The target is an isomerase from Catenulispora.

Target sequence: MTYYADLTPYEFLPDTVPDGTELLNVGWLELGQEFPTGPTDPEFLTNLITLAADHVTAVTRGFHTCRLPHRFEDNFQFGAVYGSRLLFLGHAEIRVTAADGRCLAAPTLVVHYVRDHAYLPPDPFLEAVRAMRVAGR

Starting nanobody, numbered sequentially rather than by an antibody scheme: QWQLVESGGGLVQAGGSLRLSCTASGFTLGDYFVGWYRQTAGNEREWVAFILDDGNTYYADSVKGRFTISRDNAKNTVYLQMNSLKPEDTAVYYCAAFDPDSNSYSWGQGTPVTVSS

Backbone model:
Amino acid sequence: MTYYADLTPYEFLPDTVPDGTELLNVGWLELGQEFPTGPTDPEFLTNLITLAADHVTAVTRGFHTCRLPHRFEDNFQFGAVYGSRLLFLGHAEIRVTAADGRCLAAPTLVVHYVRDHAYLPPDPFLEAVRAMRVAGR
Amino acid sequence: QWQLVESGGGLVQAGGSLRLSCTASGFTLGDYFVGWYRQTAGNEREWVAFILDDGNTYYADSVKGRFTISRDNAKNTVYLQMNSLKPEDTAVYYCAAFDPDSNSYSWGQGTPVTVSS
Repeated sequence: MTYYADLTPYEFLPDTVPDGTELLNVGWLELGQEFPTGPTDPEFLTNLITLAADHVTAVTRGFHTCRLPHRFEDNFQFGAVYGSRLLFLGHAEIRVTAADGRCLAAPTLVVHYVRDHAYLPPDPFLEAVRAMRVAGR
Repeated sequence: QWQLVESGGGLVQAGGSLRLSCTASGFTLGDYFVGWYRQTAGNEREWVAFILDDGNTYYADSVKGRFTISRDNAKNTVYLQMNSLKPEDTAVYYCAAFDPDSNSYSWGQGTPVTVSS
């Protein structure tokens, strides 16, 4: 698990960053690091899950898991249900384009962080996900 | 190439039990997320149960407490024990293995299960 502060330069898999792209971190959380909390609307979470289902990139062989504290019986930390599908989280990224043209990269675990830890992503990410503005399109 | 072969389906009375098997070739099941989907005519496949590479298990709400997934690594086989079967469990059951490299599933051919009232 690797921590990056929100809106800092992306460093995790540099060979996956297209030439000329400014890519910034969103949602790279870790135990012992504070993060903003707050409500997100249902449209944002629905769109975020759709991105994790159908629009992932930087897929890896291994899975990362959440190390944050959980209420064990109420949390589905490795996955998300998308209609009739079970999605697995922690092996890929969601990349979106903010309104100002900067690209944002979040681990797919961000679905779990928003849903189960009340993580409030920065405004550029909230807007880009609501707009479904997938990077590289 | 990955292959998954299901067996154990059939006709059973409501309240009865069946045990499905899924045997893999071409890969080691214990290294992947493996489980079951089911499908009724005219509908999408829906997930049923999964066993992860660490041995943790997860179930759809409609089957919790009635179905148990398990794995025998020596036989490269995953089992679905289905108890207290209901007519709504009638479906073709597909073994599925999640391939993280392609972010997609490999599927078996399916085994039909019919639960009569």

All structures and effects on binding described here come from computational prediction, not from laboratory measurement.

Problem: Is binding predicted to be tighter or looser after Y58L/D101E?

Solution: Tighter. In the binder's CDR2, Y58 rests against target F76 and F78, whereas leucine keeps F76 and trades F78 for L86. Binder W47 also gains contact with F76. In CDR3, E101 stays against target R61 but lacks the salt bridge that aspartate makes. A better hydrophobic fit at 58 may explain the gain, though this mutant cannot separate the changes. Both enter the baseline.

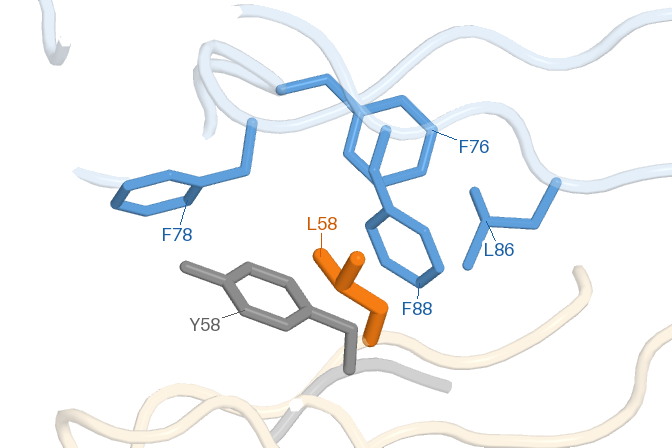
Y58L beside target F76, F78, L86 and F88, with the old side chain gray, the new one orange and target residues blue. Dashes in these pictures mark polar contacts in a single prediction; the description keeps to bonds found in a majority of the models.

Problem: Is the F33W mutant expected to be a stronger binder?

Solution: No, it is predicted to be weaker. Either ring at this CDR1 position lies against target F63 and F88, so the contacts do not explain the loss. The larger indole may simply fit less comfortably. F33 stays.

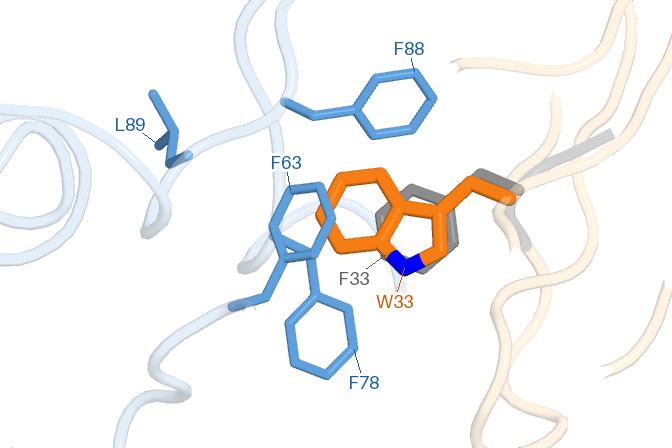
F33W with target F63, F78, F88 and L89.

Problem: Does F98Y raise, lower or preserve predicted binding?

Solution: It lowers it. F98 in CDR3 nestles against target F63, F88 and H91. Tyrosine keeps F88 and hydrogen-bonds to H91, but gives up F63. Despite some new packing by CDR2, binder P100 leaves target R61, and binder N103 and Y105 lose their hydrogen bonds to the target. Accommodating the hydroxyl seems to unsettle the loop, and the baseline keeps F98.

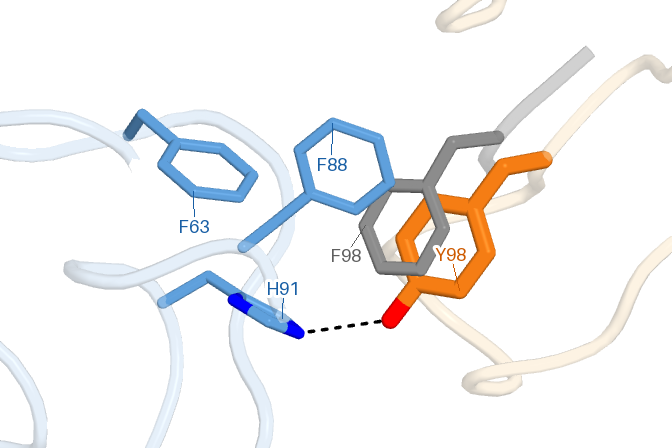
F98Y among target F63, F88 and H91.

Problem: Is the P100A mutant worth pursuing for binding?

Solution: Yes, it is predicted to bind better. Proline in CDR3 touches target R61, F63 and H91, while alanine retains F63 and H91. No new contact accounts for the gain, but removing proline's backbone constraint may let the loop settle more easily. A100 joins the baseline.

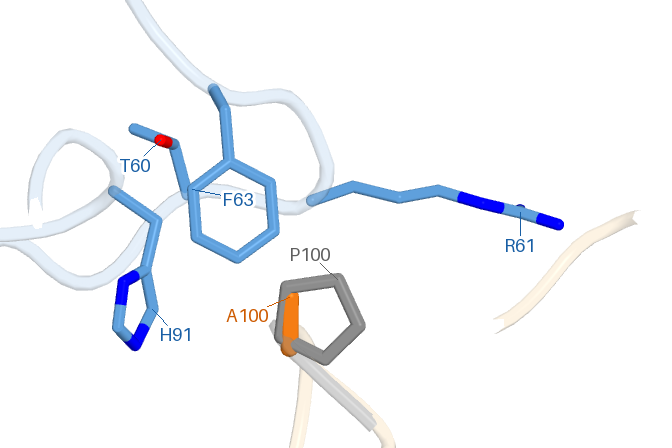
P100A near target T60, R61, F63 and H91.

Problem: How does F50Y/Y105R compare with the baseline in predicted affinity?

Solution: It falls short. Position 50 in CDR2 still meets target L86 and F88, now bringing a hydroxyl to that nonpolar surface. In CDR3, R105 keeps tyrosine's hydrogen bond to the L86 backbone but not its packing against F88. In the framework, Y37 loses its own bond to that backbone and W47 parts from target V81. Either change could be responsible, and neither is kept.

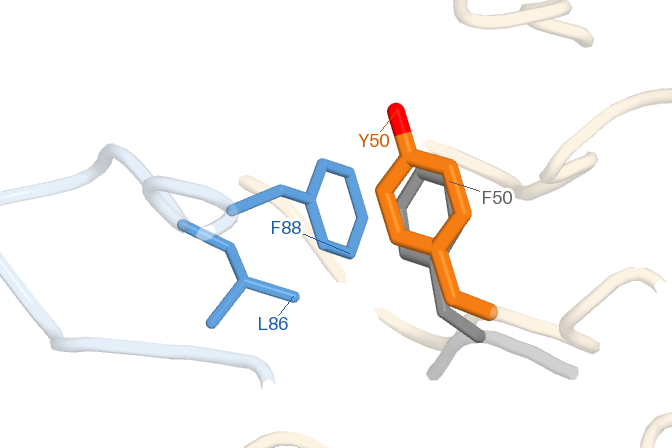
F50Y beside target L86 and F88.

Problem: Should we expect tighter or looser binding after L52W/T57Y?

Solution: Neither, really, in the prediction. Both positions lie in CDR2. Tryptophan covers the same target residues as leucine, F78 and F88, and Y57 only grazes target N75, where threonine has no lasting contact. Binder W47 also loses target F76. The extra aromatic bulk seems to buy little, so the baseline stands.

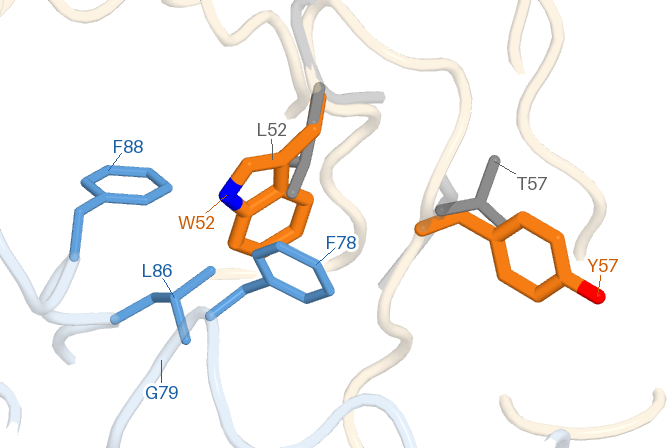
L52W/T57Y with target F78, G79, L86 and F88.

Problem: Is the F33L/F98S mutant a stronger binder in the model?

Solution: No, it is predicted to be far weaker. L33 in CDR1 still reaches target F63 and F88, but serine in CDR3 abandons F63 and H91 and scarcely brushes F88. The nanobody shifts, breaking the hydrogen bonds from its Y37 and W47 to target L86 and S84 and taking its F50 off L86. Losing the ring at 98 is a plausible cause, although L33 may contribute. Both changes are dropped.

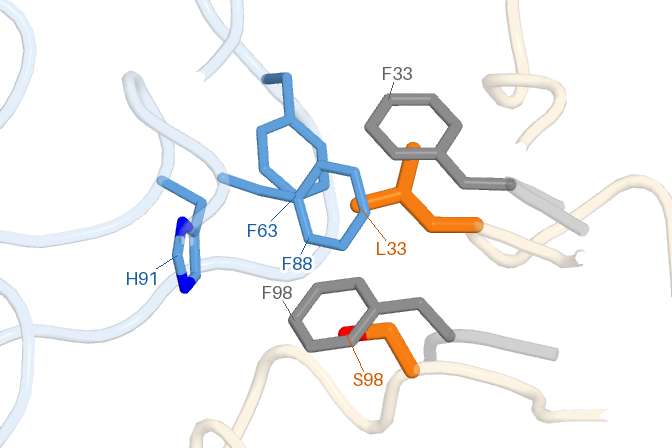
F33L/F98S among target F63, F88 and H91.

Problem: Does L52Y/L58Q raise, lower or preserve computed binding?

Solution: It preserves it. Y52 keeps leucine's contacts with target F78 and F88, and both new CDR2 side chains hydrogen-bond to the backbone of target G79. Q58 stays against target L86, but both it and binder W47 lose F76. The polar gains may just offset the lost packing. The baseline is unchanged.

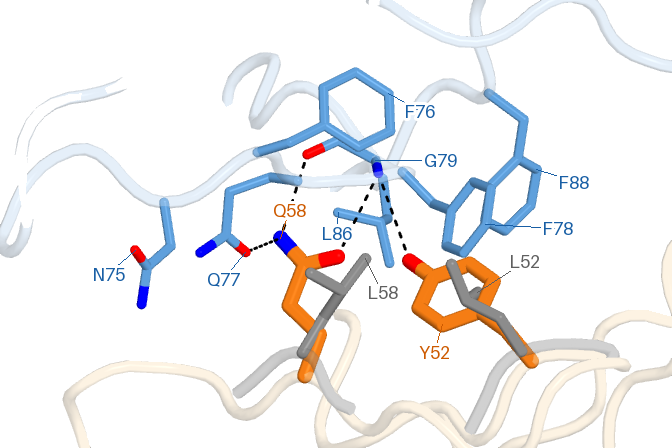
L52Y/L58Q near target F76, F78, G79, L86 and F88.

Problem: Is F50M/N103S worth pursuing for binding?

Solution: No, it is expected to bind much worse. Methionine in CDR2 still touches target L86 and F88, and serine in CDR3 still hydrogen-bonds to target H91. The losses appear elsewhere: binder W47 leaves F76, A100 leaves H91, and Y105 loses its bond to the L86 backbone. Side-chain shape at 50 or 103 may help position the rest of the interface. Neither change is retained.

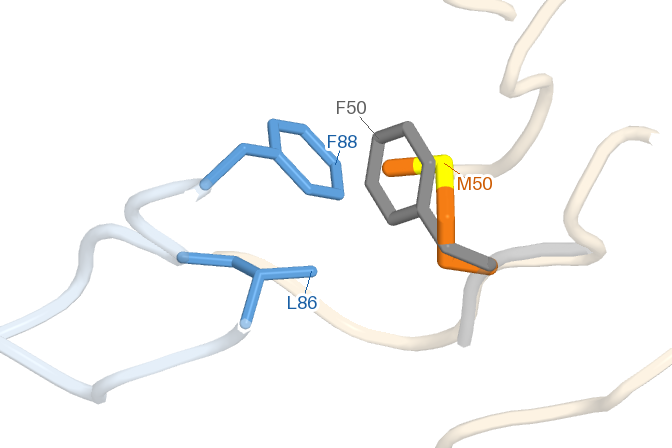
F50M beside target L86 and F88.

Problem: How does the modelled affinity of D54G/Y105L compare with that of the baseline?

Solution: It outperforms the baseline. D54 in CDR2 only skims target F78, while Y105 in CDR3 bonds to the L86 backbone and leans on F88. Neither replacement holds a steady contact. Instead, CDR2 engages more fully: N56 meets target F78, L58 meets target N75, and the T57 backbone hydrogen-bonds to N75. Glycine's flexibility or the smaller side chain at 105 may permit this adjustment. Both changes are carried forward.

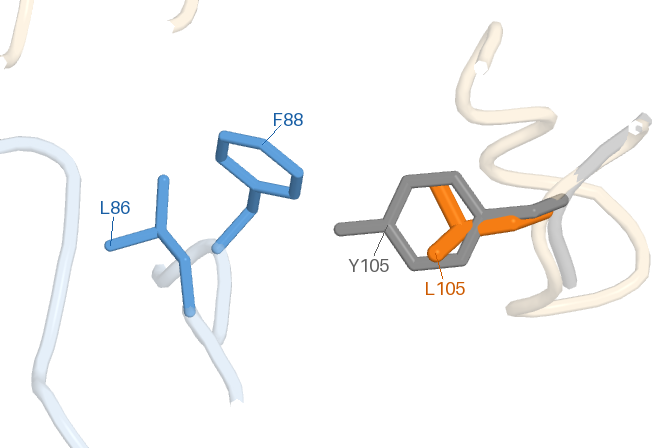
Y105L with target L86 and F88.

Problem: Is computed binding tighter or looser after F98R/E101D?

Solution: Far looser. In the baseline's CDR3, F98 sits against target F63, F88 and H91, and E101 by now forms a salt bridge with target R61. The mutant cannot be placed reliably on the target, so there are no new contacts to interpret. A positive charge in an aromatic patch is the likelier problem, but the shorter acid is not tested alone. The baseline stays.

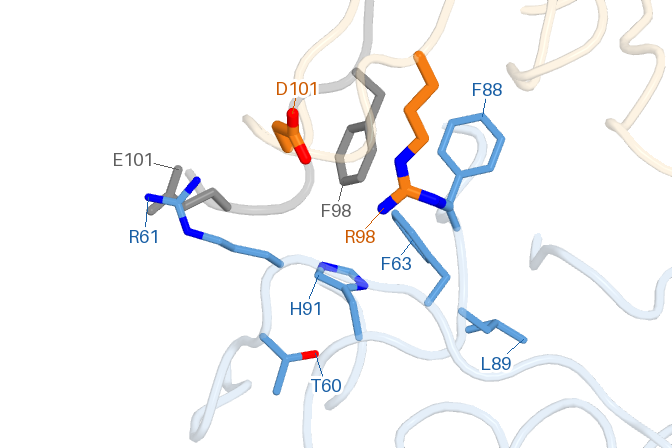
F98R/E101D with target R61, F63, F88 and H91.

Problem: Is the L58Y mutant predicted to be a stronger binder?

Solution: No, a much weaker one. Restoring the original CDR2 tyrosine keeps contact with target N75 and F76 but loses L86. The framework suffers too, as Y37 loses its hydrogen bond to L86, E44 its packing against target S84 and W47 its contact with target V81. This single change supports the idea that leucine helps in the first mutant, although the background now differs. L58 remains.

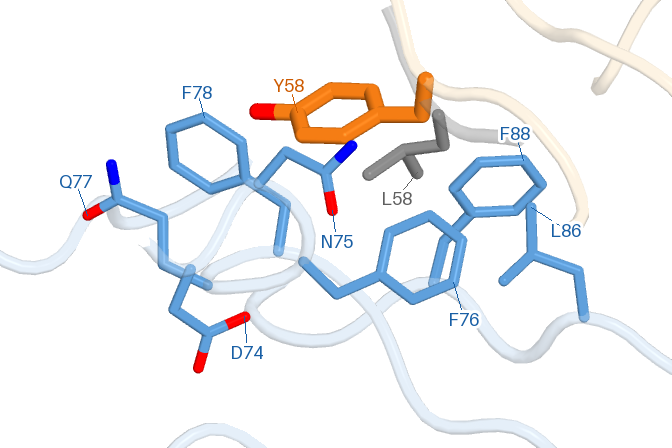
L58Y near target N75, F76, F78 and L86.

Problem: Does F50L/L58W raise, lower or preserve modelled binding?

Solution: It lowers it sharply. In CDR2, L50 adds target F76 to L86 and F88, while W58 keeps N75 and F76 and reaches D74 at the expense of L86. Binder N103 gains packing against target H91, but Y37 again loses its hydrogen bond, and E44 and W47 lose packing against target S84 and R85. The resemblance to L58Y suggests that a large ring at 58 displaces the framework, though F50L may share the blame. Both are discarded.

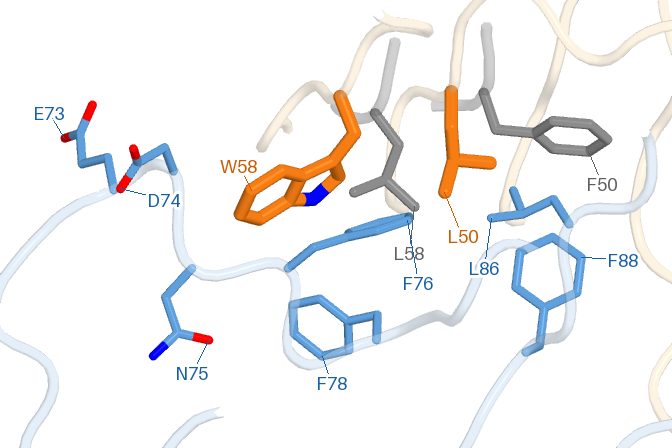
F50L/L58W with target D74, N75, F76, L86 and F88.

Problem: Is the L58T mutant worth pursuing for binding?

Solution: No, its predicted binding is far worse. Leucine in CDR2 bridges target N75, F76 and L86, whereas threonine hardly reaches F76 and L86. The binder's Y37 hydrogen bond disappears, as do the contacts of W47 with target V81 and N56 with target F78. Threonine is probably too short, since the longer polar glutamine is tolerated alongside L52Y. The baseline keeps leucine.

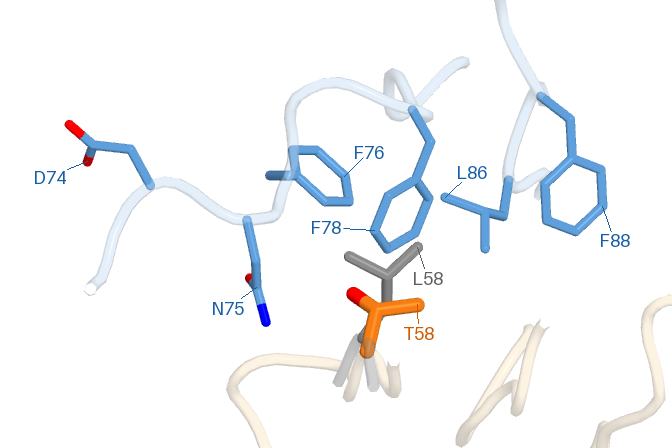
L58T near target N75, F76, F78 and L86.

Problem: Where does N56V stand against the baseline in predicted affinity?

Solution: It matches it closely. Asparagine and valine at this CDR2 position both lie against target N75 and F78, which suggests that the amide is dispensable. N56 is retained.

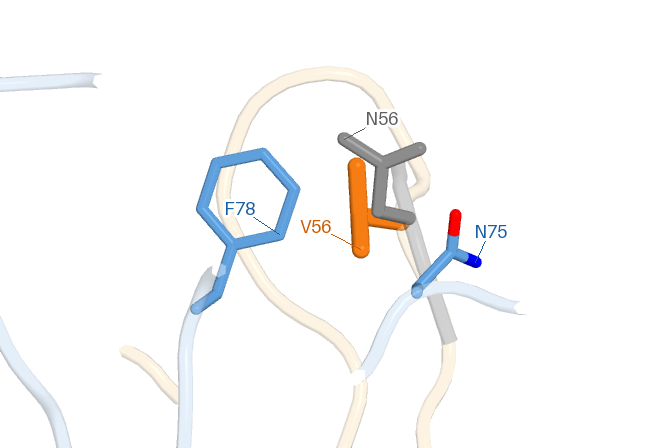
N56V beside target N75 and F78.

The best design overall carries D54G/Y58L/P100A/D101E/Y105L and is predicted to bind far better than the starting nanobody.

Final sequence: QWQLVESGGGLVQAGGSLRLSCTASGFTLGDYFVGWYRQTAGNEREWVAFILDGGNTLYADSVKGRFTISRDNAKNTVYLQMNSLKPEDTAVYYCAAFDAESNSLSWGQGTPVTVSS

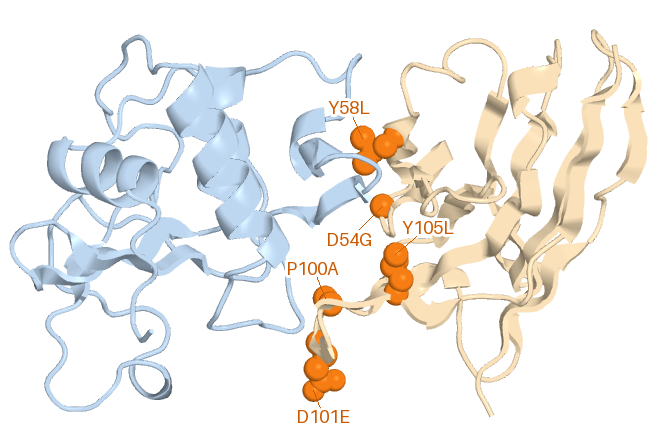
The final complex, with the target pale blue, the binder pale orange and the side chains that differ from the start as orange spheres.

The predictions favor a binder that covers the target's hydrophobic F63, F76, F78, L86 and F88 with closely fitting side chains. On the binder, that means phenylalanine at 33 and 98, and probably at 50, which is only varied alongside other changes. Position 58 prefers leucine, which spans target F76 and L86, and position 100 prefers alanine to proline. Glycine at 54 and leucine at 105 are favored as a pair, while 52, 56 and 57 appear more forgiving.

Around this core, the favored design pairs its E101 with target R61, its N103 with H91 and its T57 backbone with N75. Its framework hydrogen-bonds to target S84 through E44 and the backbones of R45 and W47, and to the L86 backbone through Y37. Every mutant that loses the Y37 bond is predicted to bind worse. The predictions also argue against tryptophan at 33, polar or charged groups at 98, and either a large ring or short, polar threonine at 58.